Binder design against a PTS IIA-like nitrogen-regulatory protein

A binder for this site has to solve two problems at once. The middle of the surface is oily and finely contoured, built from small and branched side chains with glycines between them, so a binder helix must fill it without jamming against it. Around that middle lie charged side chains, mostly basic with an occasional acid, which reward a partner of opposite charge and punish one of like charge. The loops also expose backbone that a polar side chain can reach.

The target is the putative PTS IIA-like nitrogen-regulatory protein PtsN from Eubacteriales, and the binder is a small helical protein. Every structure and every outcome below is computed by a prediction model; none has been measured in an assay.

Target sequence: MAVKEILDKRVIDLNMKAGNKDEVIRHLAGLLKNAGYVEDLEGYVKDVYLREEEGITGIGGHVAIPHGKSEFVDKVGIAVGRTQQMVDWESYDEEPVDLFFLFAVPSDSGGVKDHLRLIAELAGKLGNEAIMQKLQAASTYEDLLDAFS

Starting binder sequence: SILEFILIILLNDFLKENPDYPDQFKEAYEILRSMFEALKNGEIISEEELEEILEFVVEVIDKEEEEDQ

Predicted structure:
């Protein structure tokens, strides 16, 4: 499955007011819950924090890919957020982050494989400088679709 | 590089999510773990090498899905 195929306008907010990690995670997880990807907001958020404790999710270029395999996820989804100001976030380049891809992945074997494929596709796309520049400049859902086309 | 950092995340997740892999993939998983350690130590610096690692990870994922079907 491809990122472009699962992008959902309802779980995208490119003008978020969130100012810290907790606010970012809860805002995006709330979008996922309201759109039917997640059943238990607090349970899902706990699973995302468990992954954040295992390792860094900031990948450079002011981008982070928080995620959590969770029994509270009903279907695969990616929430996309851009904050109005930079947020402190553990990142390999030690820079703050303002663009977030929050993955919601079911905990079963199929969900795990879907998760790994989505990260692998993201690696191929975000490793491309032109695509990264499109994502950093994206202001609409259509801009995101174009960057992933 | 961004590709390097994403690959560290990908390999970390891949190896932790598949601790009980079938014996037929043992050699592939040993290679993936070696690649992961090299990445974490900054030992892989060329974009060509990073792209080869990505291709290998995808190949292993594909083969495992074929076995699951």
């Amino acid at each position: 499955m491809a990122v472009k195929e699962i992008l959902d306008k309802r779980v995208i907010d490119l003008n978020m007011k969130a100012g810290n990690k907790d606010e970012v995670i809860r805002h995006l997880a709330g979008l996922l819950k309201n759109a039917g990807y997640v059943e238990d907001l607090e349970g899902y958020v706990k699973d995302v924090y468990l992954r954040e404790e295992e390792g860094i999710t900031g990948i450079g270029g002011h981008v982070a890919i928080p995620h959590g395999k969770s029994e509270f996820v009903d279907k695969v989804g990616i929430a996309v957020g851009r904050t109005q100001q930079m947020v402190d976030w553990e990142s390999y380049d030690e820079e703050p982050v303002d663009l977030f891809f929050l993955f919601a992945v079911p905990s079963d074997s199929g969900g795990v494989k879907d998760h790994l494929r989505l990260i692998a596709e993201l690696a191929g796309k975000l490793g491309n400088e032109a695509i990264m520049q499109k994502l950093q400049a994206a202001s609409t859902y259509e801009d995101l679709l174009d960057a992933f086309s | 590089s961004i590709l390097e950092f994403i690959l560290i995340i990908l390999l970390n997740d891949f190896l932790k999510e598949n601790p009980d892999y079938p014996d037929q993939f043992k050699e592939a998983y040993e290679i993936l773990r070696s690649m992961f350690e090299a990445l974490k130590n900054g030992e892989i610096i060329s974009e060509e090498e990073l792209e080869e690692i990505l291709e290998f990870v995808v190949e292993v994922i594909d083969k495992e899905e074929e076995e699951d079907q």

On the target, Ile59, Ala120, Ala123, Leu126 and Met132 form much of the oily middle, while Arg51, Lys69, Lys113 and Arg117 supply positive charge and Glu54 a negative one. The binder meets them with its first and third helices. Each variant below is compared with the reference, meaning the best design so far.

The first variant is I6A+E51Y+D68E, with one swap on helix 1 and two on helix 3. It ranks higher than the starting design in the prediction and becomes the reference. Ile6 sits against the target's Ile59, Ala123 and Leu126; Ala6 keeps only Ala123, while the binder's Ile2 picks up Ile59. Glu51 has no steady partner, but Tyr51 hydrogen-bonds through its side chain to the backbone of Gly124. Glu68 forms a salt bridge with Lys113 and a hydrogen bond to Ser109, where Asp68 made only slight contact. The new polar contacts probably repay the oily ones given up, though the swaps are not separated.

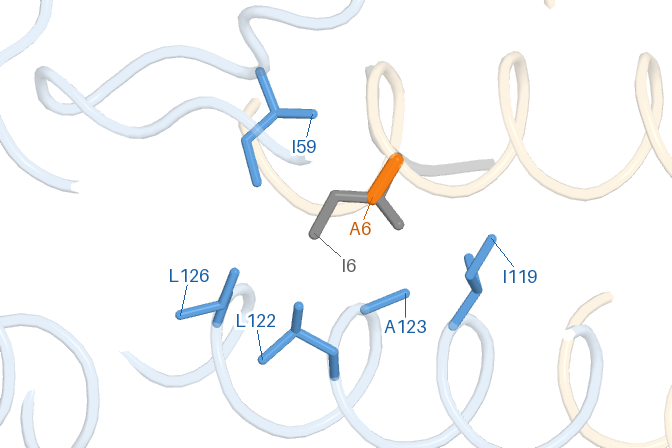
Close-up of I6A, with the old side chain gray, the new one orange and target residues including Ile59, Ala123 and Leu126 blue. Only one of the repeated predictions is pictured each time, with dashes for its possible hydrogen bonds; only those that persist from model to model count as bonds in the text.

Next comes I2P+F5N+R33K+L54N, which touches all three helices. This variant comes out ahead in the prediction and is the new reference. Pro2 keeps the target's Leu126 and Met132 but gives up Ile59 and Gly60. Asn5 still lies against Ile59 and Tyr92, as Phe5 did, and its side chain adds a hydrogen bond to the backbone of Ile59. Asn54 stays on Ala120 and hydrogen-bonds to its backbone. Residue 33 has no steady contact either way. A likely reason for the gain is that the two asparagines satisfy exposed backbone without leaving the surface.

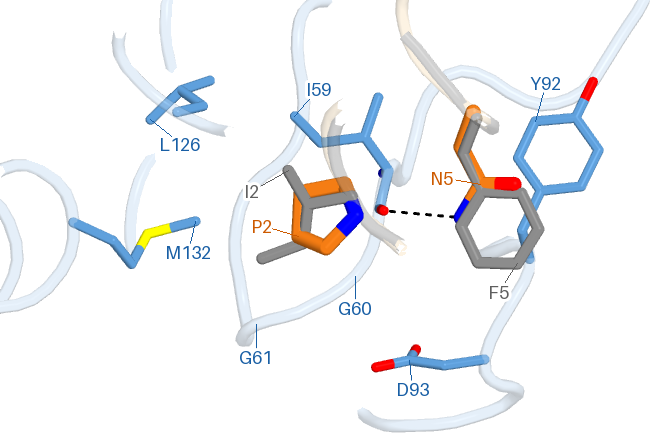
Close-up of I2P and F5N, with target residues including Ile59, Gly60, Tyr92, Leu126 and Met132.

The variant L10F+N54K+D62P changes one residue on helix 1 and two on helix 3. It ranks far lower, so the reference stands. In the reference, Leu10 fills a space beside Leu116, Ile119 and Ala120, Asn54 bonds to the backbone of Ala120, and Asp62 pairs with Arg117. The model cannot place this variant dependably, so no new contacts can be read. Proline has no charge to offer Arg117, which may contribute, but the three swaps cannot be told apart.

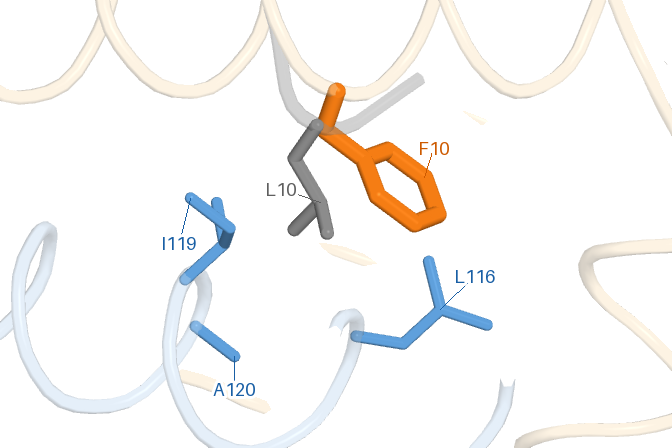
Close-up of L10F, with target residues Leu116, Ile119 and Ala120.

P2E+D13F+E64D+E68G alters both ends of helix 1's contact face and the far part of helix 3. Predicted affinity is far lower, and nothing is carried forward. Pro2 rests on the target's Leu126 and Met132, Asp13 pairs with Arg51 and hydrogen-bonds to His67, and Glu68 pairs with Lys113; Glu64 makes only light contact with Lys113. No trustworthy placement emerges for the variant. One plausible factor is the glutamate at position 2, which would set a charge against oily side chains.

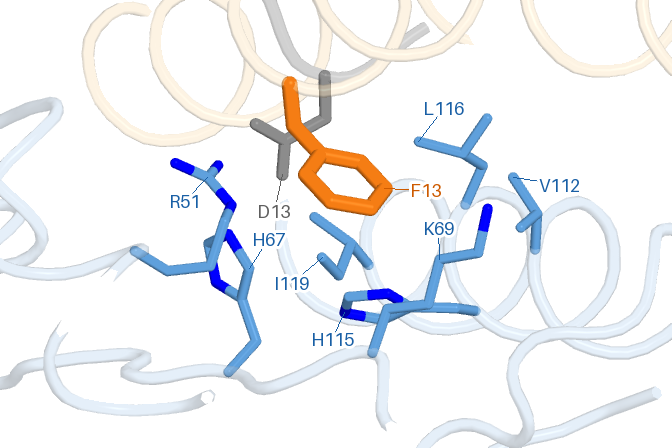
Close-up of D13F, with target residues including Arg51, His67, Lys69, Val112 and Leu116.

In L3M+I9V+E17N+I61L, three oily residues are exchanged for other oily ones, and an acid on helix 1 becomes neutral. The variant falls far behind in the prediction, and the reference is kept. The whole binder shifts. Val9 keeps the target's Thr57 but loses Ile65 and Tyr92, Leu61 keeps only Arg117, and Leu10 moves off Leu116 and Ala120. Met3 gains Gly124. Asn17 no longer has the charge that paired Glu17 with Lys69, though its backbone hydrogen-bonds to that lysine. The lost oily contacts fit the result, but which swap causes the shift is unknown.

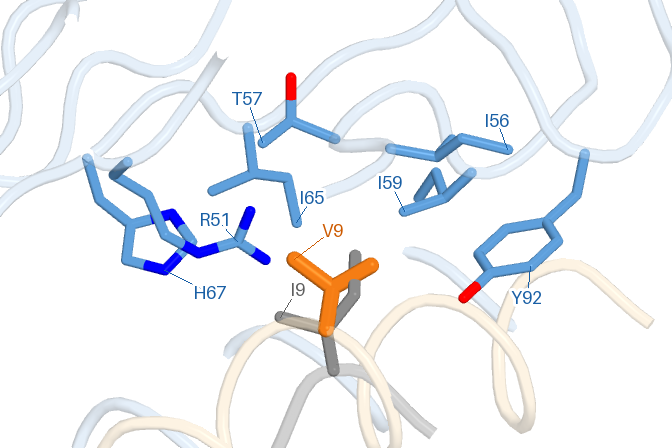
Close-up of I9V, with target residues including Thr57, Ile59, Ile65 and Tyr92.

The variant D13Q+E17N+N18F+N54K brings back two swaps already seen, E17N and N54K, in new company. It is predicted to boost binding and becomes the reference. Gln13 touches Arg51, His67 and Leu116 only lightly, so the salt bridge to Arg51 is gone. Asn17 trades its salt bridge with Lys69 for a hydrogen bond and stays on Val112. Phe18, in the loop after helix 1, now covers Ser109, Val112, Lys113 and Leu116, where Asn18 had no steady contact. Lys54 reaches Gly124 as well as Ala120. The broad new contact of Phe18 may outweigh the lost charge pairs, although no variant tests it alone.

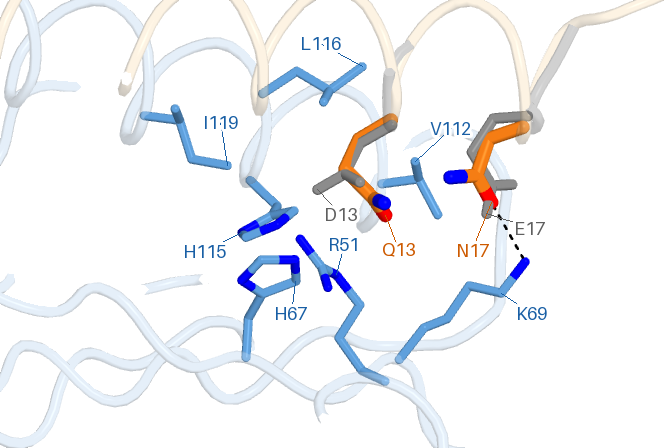
Close-up of D13Q and E17N, with target residues including Arg51, His67, Lys69 and Val112.

I9A+K54A+E68D shortens three side chains, one on helix 1 and two on helix 3. Binding is predicted to diminish greatly, and the reference does not change. Ala9 holds only the target's Ile65, losing Thr57 and Tyr92. Ala54 makes slight contact with Ala120, and Asp68 no longer pairs with Lys113. The binder shifts, and Lys16 exchanges its salt bridge with Glu54 for a hydrogen bond to that residue's backbone. Shorter side chains probably leave these contacts out of reach.

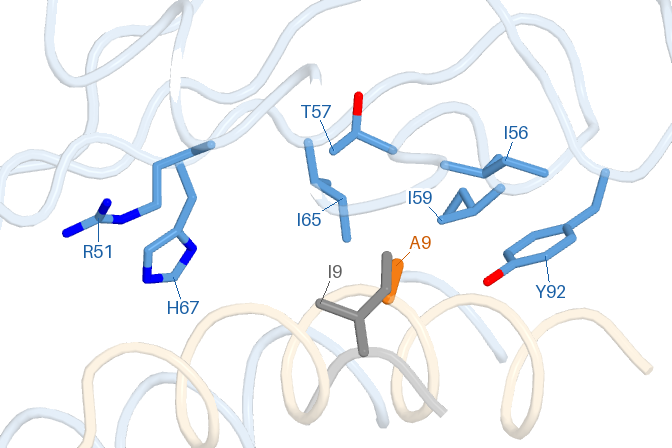
Close-up of I9A, with target residues including Thr57, Ile59, Ile65 and Tyr92.

With P2G+L3H+F14L+F18W, the swaps run along helix 1 and into the loop behind it. The variant ranks far lower, leaving the reference in place. Pro2 covers the target's Gly60, Leu126 and Met132, Leu3 sits on Ala123, Phe14 on Leu116, and Phe18 on the patch from Ser109 to Leu116. The model settles on no reliable arrangement for the replacements. Histidine is more polar than leucine and may suit the oily spot at Ala123 less well, but four changes together hide the cause.

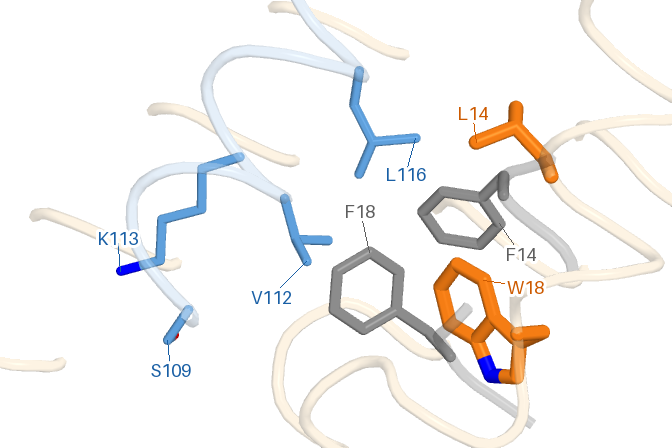
Close-up of F18W and F14L, with target residues Ser109, Val112, Lys113 and Leu116.

A6V+Q13F+Y51H+E65R places two larger side chains on helix 1 and changes two polar ones on helix 3. It is expected to hurt binding badly, and the reference remains. Val6 keeps both of Ala6's contacts, and Phe13 gains the target's Val112 and His115. His51, however, loses the hydrogen bond to Gly124. Arg65 pairs with Asp114 but now lies near Arg117, which Glu65 had paired with. Repulsion between those two arginines is a plausible cost, and the added oily contact does not make up for the losses.

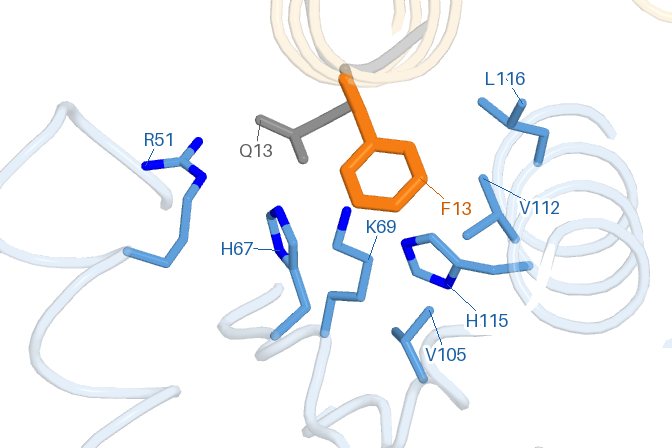
Close-up of Q13F, with target residues including Arg51, His67, Val112, His115 and Leu116.

The variant S1W+K16H+I61V+E68S spreads its swaps from the first residue to nearly the last. Predicted affinity drops a long way, and the reference holds. Ser1 only brushes the target's Ile59, while Lys16 pairs with Glu54, Ile61 lies against Lys113, Leu116 and Arg117, and Glu68 pairs with Lys113. The variant's own contacts are unknown, as its placement is unreliable. Serine is uncharged and cannot keep the salt bridge to Lys113, which may be part of the loss.

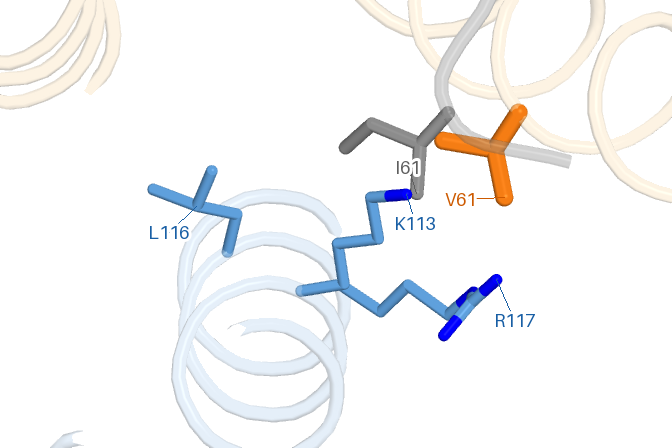
Close-up of I61V, the variant laid onto the earlier design's pose, with target residues Lys113, Leu116 and Arg117.

N5Q+A6S+F14L+D62N makes four modest changes, three on helix 1 and one on helix 3. In the prediction it comes out far behind, and the reference is unchanged. Asn5 bonds to the backbone of the target's Ile59, Ala6 touches Ile59 and Ala123, Phe14 covers Leu116, and Asp62 pairs with Arg117. No dependable complex is predicted after the swaps. Asparagine lacks the charge that Arg117 calls for, a likely but unproven contributor.

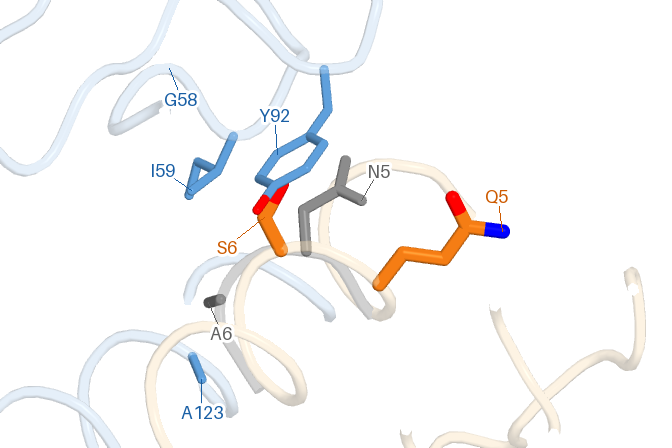
Close-up of A6S and N5Q, the variant laid onto the earlier design's pose, with target residues including Ile59, Tyr92 and Ala123.

P2Q+N17Y+I61F puts a polar residue at the start of helix 1 and an aromatic ring on each of the two contacting helices. The variant ranks far lower, and the reference carries on. Pro2 lies on the target's Gly60, Leu126 and Met132, Asn17 hydrogen-bonds to Lys69, and Ile61 fits against Lys113, Leu116 and Arg117. With no confident placement, the new contacts stay unknown. Both aromatics are bulkier than what they replace and may not fit, though Gln2 could matter as much.

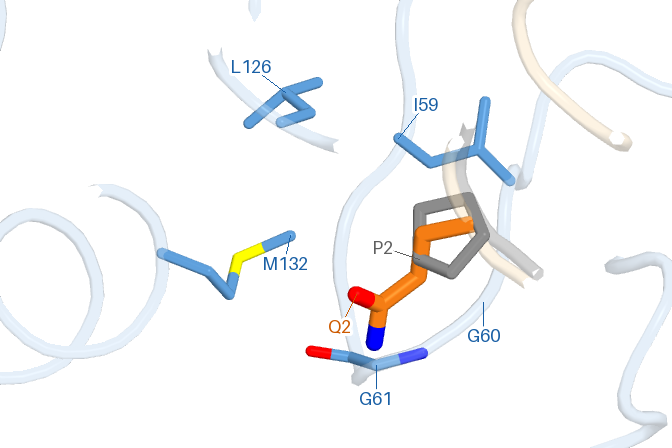
Close-up of P2Q, with target residues including Gly60, Leu126 and Met132.

In L3E+F18L+K54T+E65P, an oily residue becomes acidic, a ring is lost, and two charged residues become neutral. Binding is predicted to diminish strongly; the reference stays. The binder shifts, and Pro2 loses all three of its target contacts. Glu3 touches Ala123, Gly124 and Gly127 only lightly, Leu18 keeps just Val112, and Pro65 no longer meets Arg117. Thr54 lands on Leu116, Arg117 and Ala120. Leucine is smaller than phenylalanine and probably covers less of the patch around Val112, one loss among several.

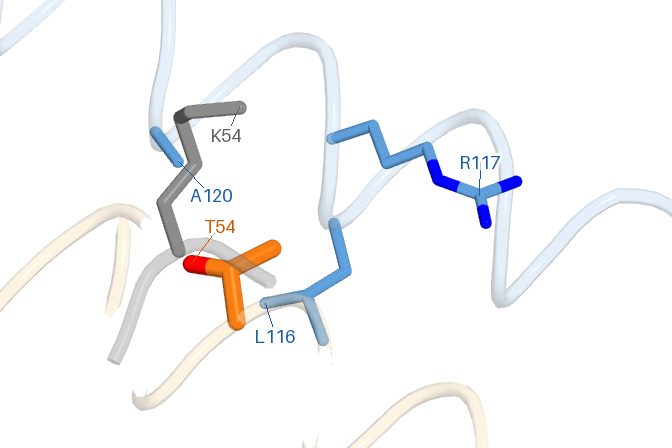
Close-up of K54T, the old binder laid onto the new pose, with target residues Leu116, Arg117 and Ala120.

A6W+F14M+E64Q+E65I changes two positions on helix 1 and two neighbors on helix 3. It ranks far lower than the reference, which is retained. Ala6 sits between the target's Ile59 and Ala123, Phe14 covers Leu116, and Glu65 pairs with Arg117; Glu64 matters little by contact. The model offers no firm pose. Tryptophan is far larger than alanine and may find no room, while isoleucine cannot replace Glu65's charge.

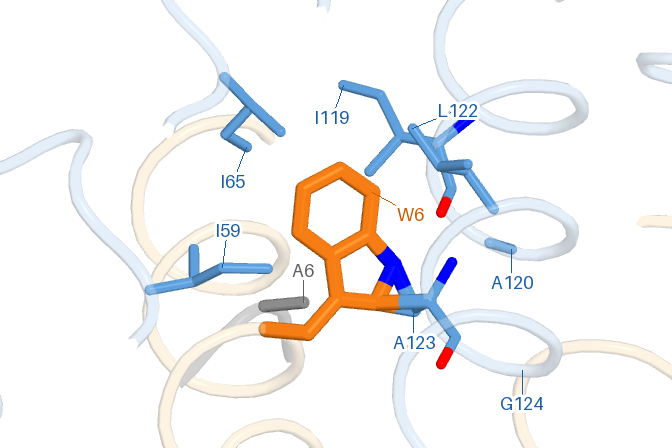
Close-up of A6W, with target residues including Ile59, Ile119, Ala123 and Gly124.

L3M+I9V+Y51R+I61L repeats three oily swaps met earlier and adds one on helix 3. It ranks about level with the reference, which is therefore kept. Met3 adds the target's Gly127 to Ala123. Val9 retains only Ile65. Arg51 loses the tyrosine's hydrogen bond and makes loose contact with Gly124, Gly127 and Asn128. Leu61 holds all of Ile61's contacts, and its backbone adds a hydrogen bond to Arg117. Small gains and losses seem to balance, so these three oily swaps are not ruinous in themselves.

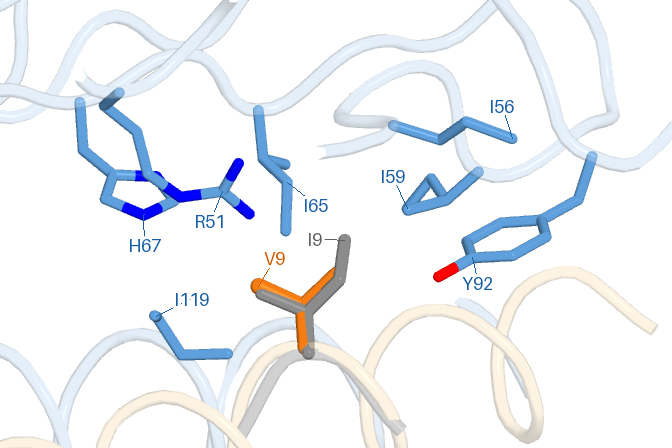
Close-up of I9V, with target residues including Ile59, Ile65, His67 and Tyr92.

The variant N5S+L10F+K16Q+E68D tries L10F again, beside three polar exchanges. Predicted affinity is far lower, and the reference is not replaced. Asn5 bonds to the target's Ile59 backbone, Leu10 fills the space by Leu116, Ile119 and Ala120, and Lys16 and Glu68 pair with Glu54 and Lys113. Nothing reliable can be said of the new pose. Glutamine has no positive charge for Glu54, a reasonable part of the explanation.

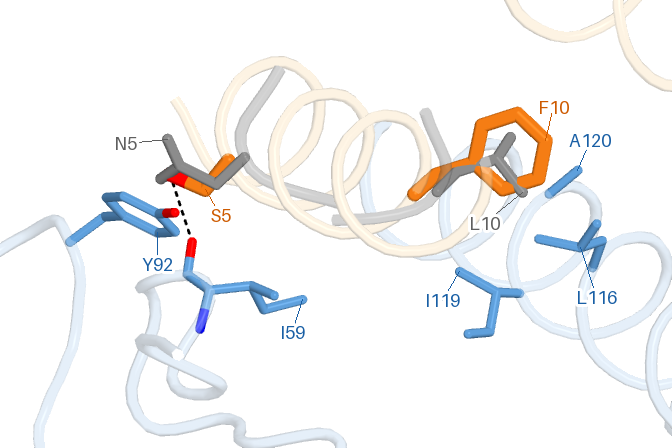
Close-up of L10F and N5S, with target residues Ile59, Tyr92, Leu116, Ile119 and Ala120.

N5L+I8L+E64Y makes two oily swaps on helix 1 and one aromatic swap on helix 3. The variant is far behind in the prediction, so the reference stands. Leu5 still touches the target's Ile59 and Tyr92 but cannot make Asn5's side-chain hydrogen bond. Residue 8 goes from slight contact to none, and Tyr64 gains Lys113. Elsewhere Pro2 loses Gly60 and Phe18 loses Ser109. The missing hydrogen bond is a likely cost, but these contact changes look small beside so large a drop.

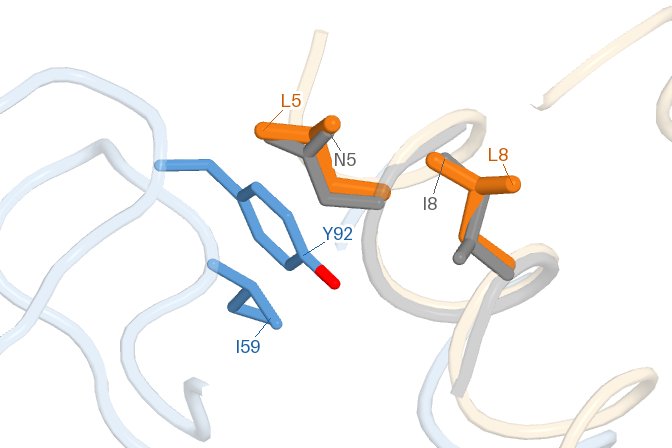
Close-up of N5L and I8L, with target residues Ile59 and Tyr92.

A6F+I9Y+K16L brings two aromatic rings and a leucine to helix 1. It is expected to hurt binding severely, and the reference remains. Ala6 and Ile9 sit among the target's Thr57, Ile59, Ile65, Tyr92 and Ala123, while Lys16 pairs with Glu54. The variant has no trustworthy pose. Phenylalanine is much bulkier than alanine and may crowd the site; leucine also gives up the charge facing Glu54.

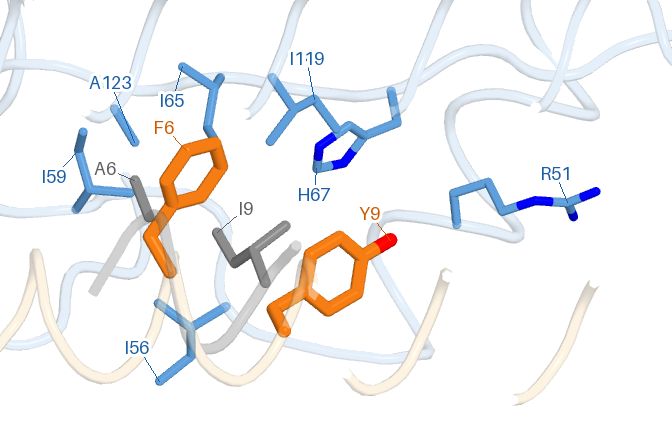
Close-up of I9Y and A6F, with target residues including Ile59, Ile65, Ile119 and Ala123.

I9L+L10I+D62Q rearranges two oily side chains of nearly equal size and neutralizes an acid. The variant ranks far lower, and the reference is kept. Ile9 meets the target's Thr57, Ile65 and Tyr92, Leu10 meets Leu116, Ile119 and Ala120, and Asp62 pairs with Arg117. Its replacement contacts cannot be read from an unreliable pose. Losing the charge opposite Arg117 is the clearest chemical change, though altered branching at 9 and 10 could also matter.

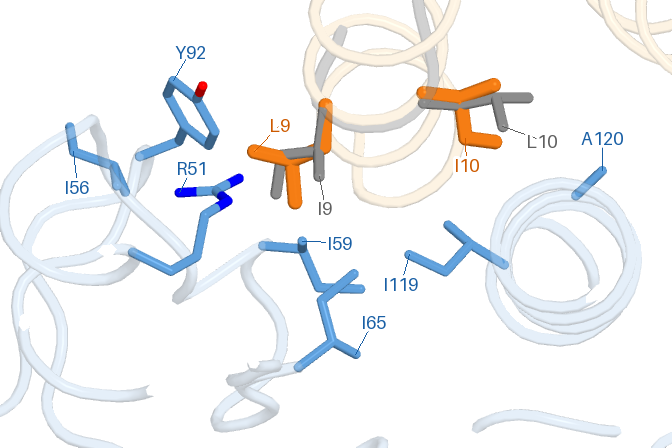
Close-up of I9L and L10I, with target residues including Ile59, Ile65, Tyr92, Ile119 and Ala120.

The overall best is the variant that introduced D13Q+E17N+N18F+N54K, on top of the swaps already carried forward. It is predicted to bind far better than the starting design, and its modelled interface is confident.

Final binder sequence: SPLENALIILLNQFLKNFPDYPDQFKEAYEILKSMFEALKNGEIISEEELYEIKEFVVEVIDKEEEEEQ

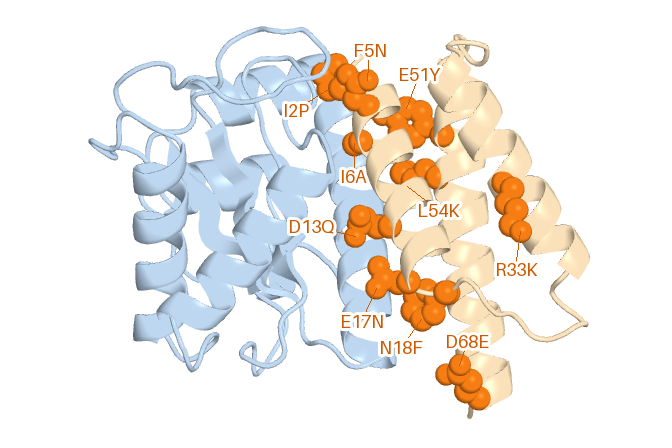
The whole final complex, with the target pale blue, the binder pale orange and the side chains that differ from the start shown as orange spheres.

What the predictions favor is a closely fitted oily face ringed by matched charges. On helix 1, Pro2, Leu3, Ala6, Ile9, Leu10 and Phe14 cover the target's oily middle. Position 6 does best with small alanine; valine, serine, phenylalanine and tryptophan all appear in variants that fall far behind. Position 2 favors proline over glutamate, glycine or glutamine, and position 3 wants an oily residue, with methionine tolerated in one combination. Valine at 9 and leucine at 61 are likewise tolerated there but not in another, so their effect depends on their companions. Phenylalanine at 10 fails in both combinations tried.

Polar side chains earn their place where they meet backbone: Asn5 at Ile59 and Tyr51 at Gly124, although arginine at 51 ranks about level in one combination. Phe18 suits the patch around Val112 and Leu116, and neither tryptophan nor leucine matches it in the variants tried. Lys54 serves in the best design, yet the same residue also appears in a failed one.

At the rim, keep Lys16 for Glu54, Asp62 and Glu65 for Arg117, and Glu68 for Lys113. Every variant that changes one of these four in the final design ranks far lower, always with other swaps present. Charge is not sacred everywhere, since Gln13 and Asn17 replace acids in the best design. Avoid large side chains at position 6, acids against the oily middle, and positive charge facing Arg117. Because almost every swap was tried in company, these remain predicted tendencies, not proven rules.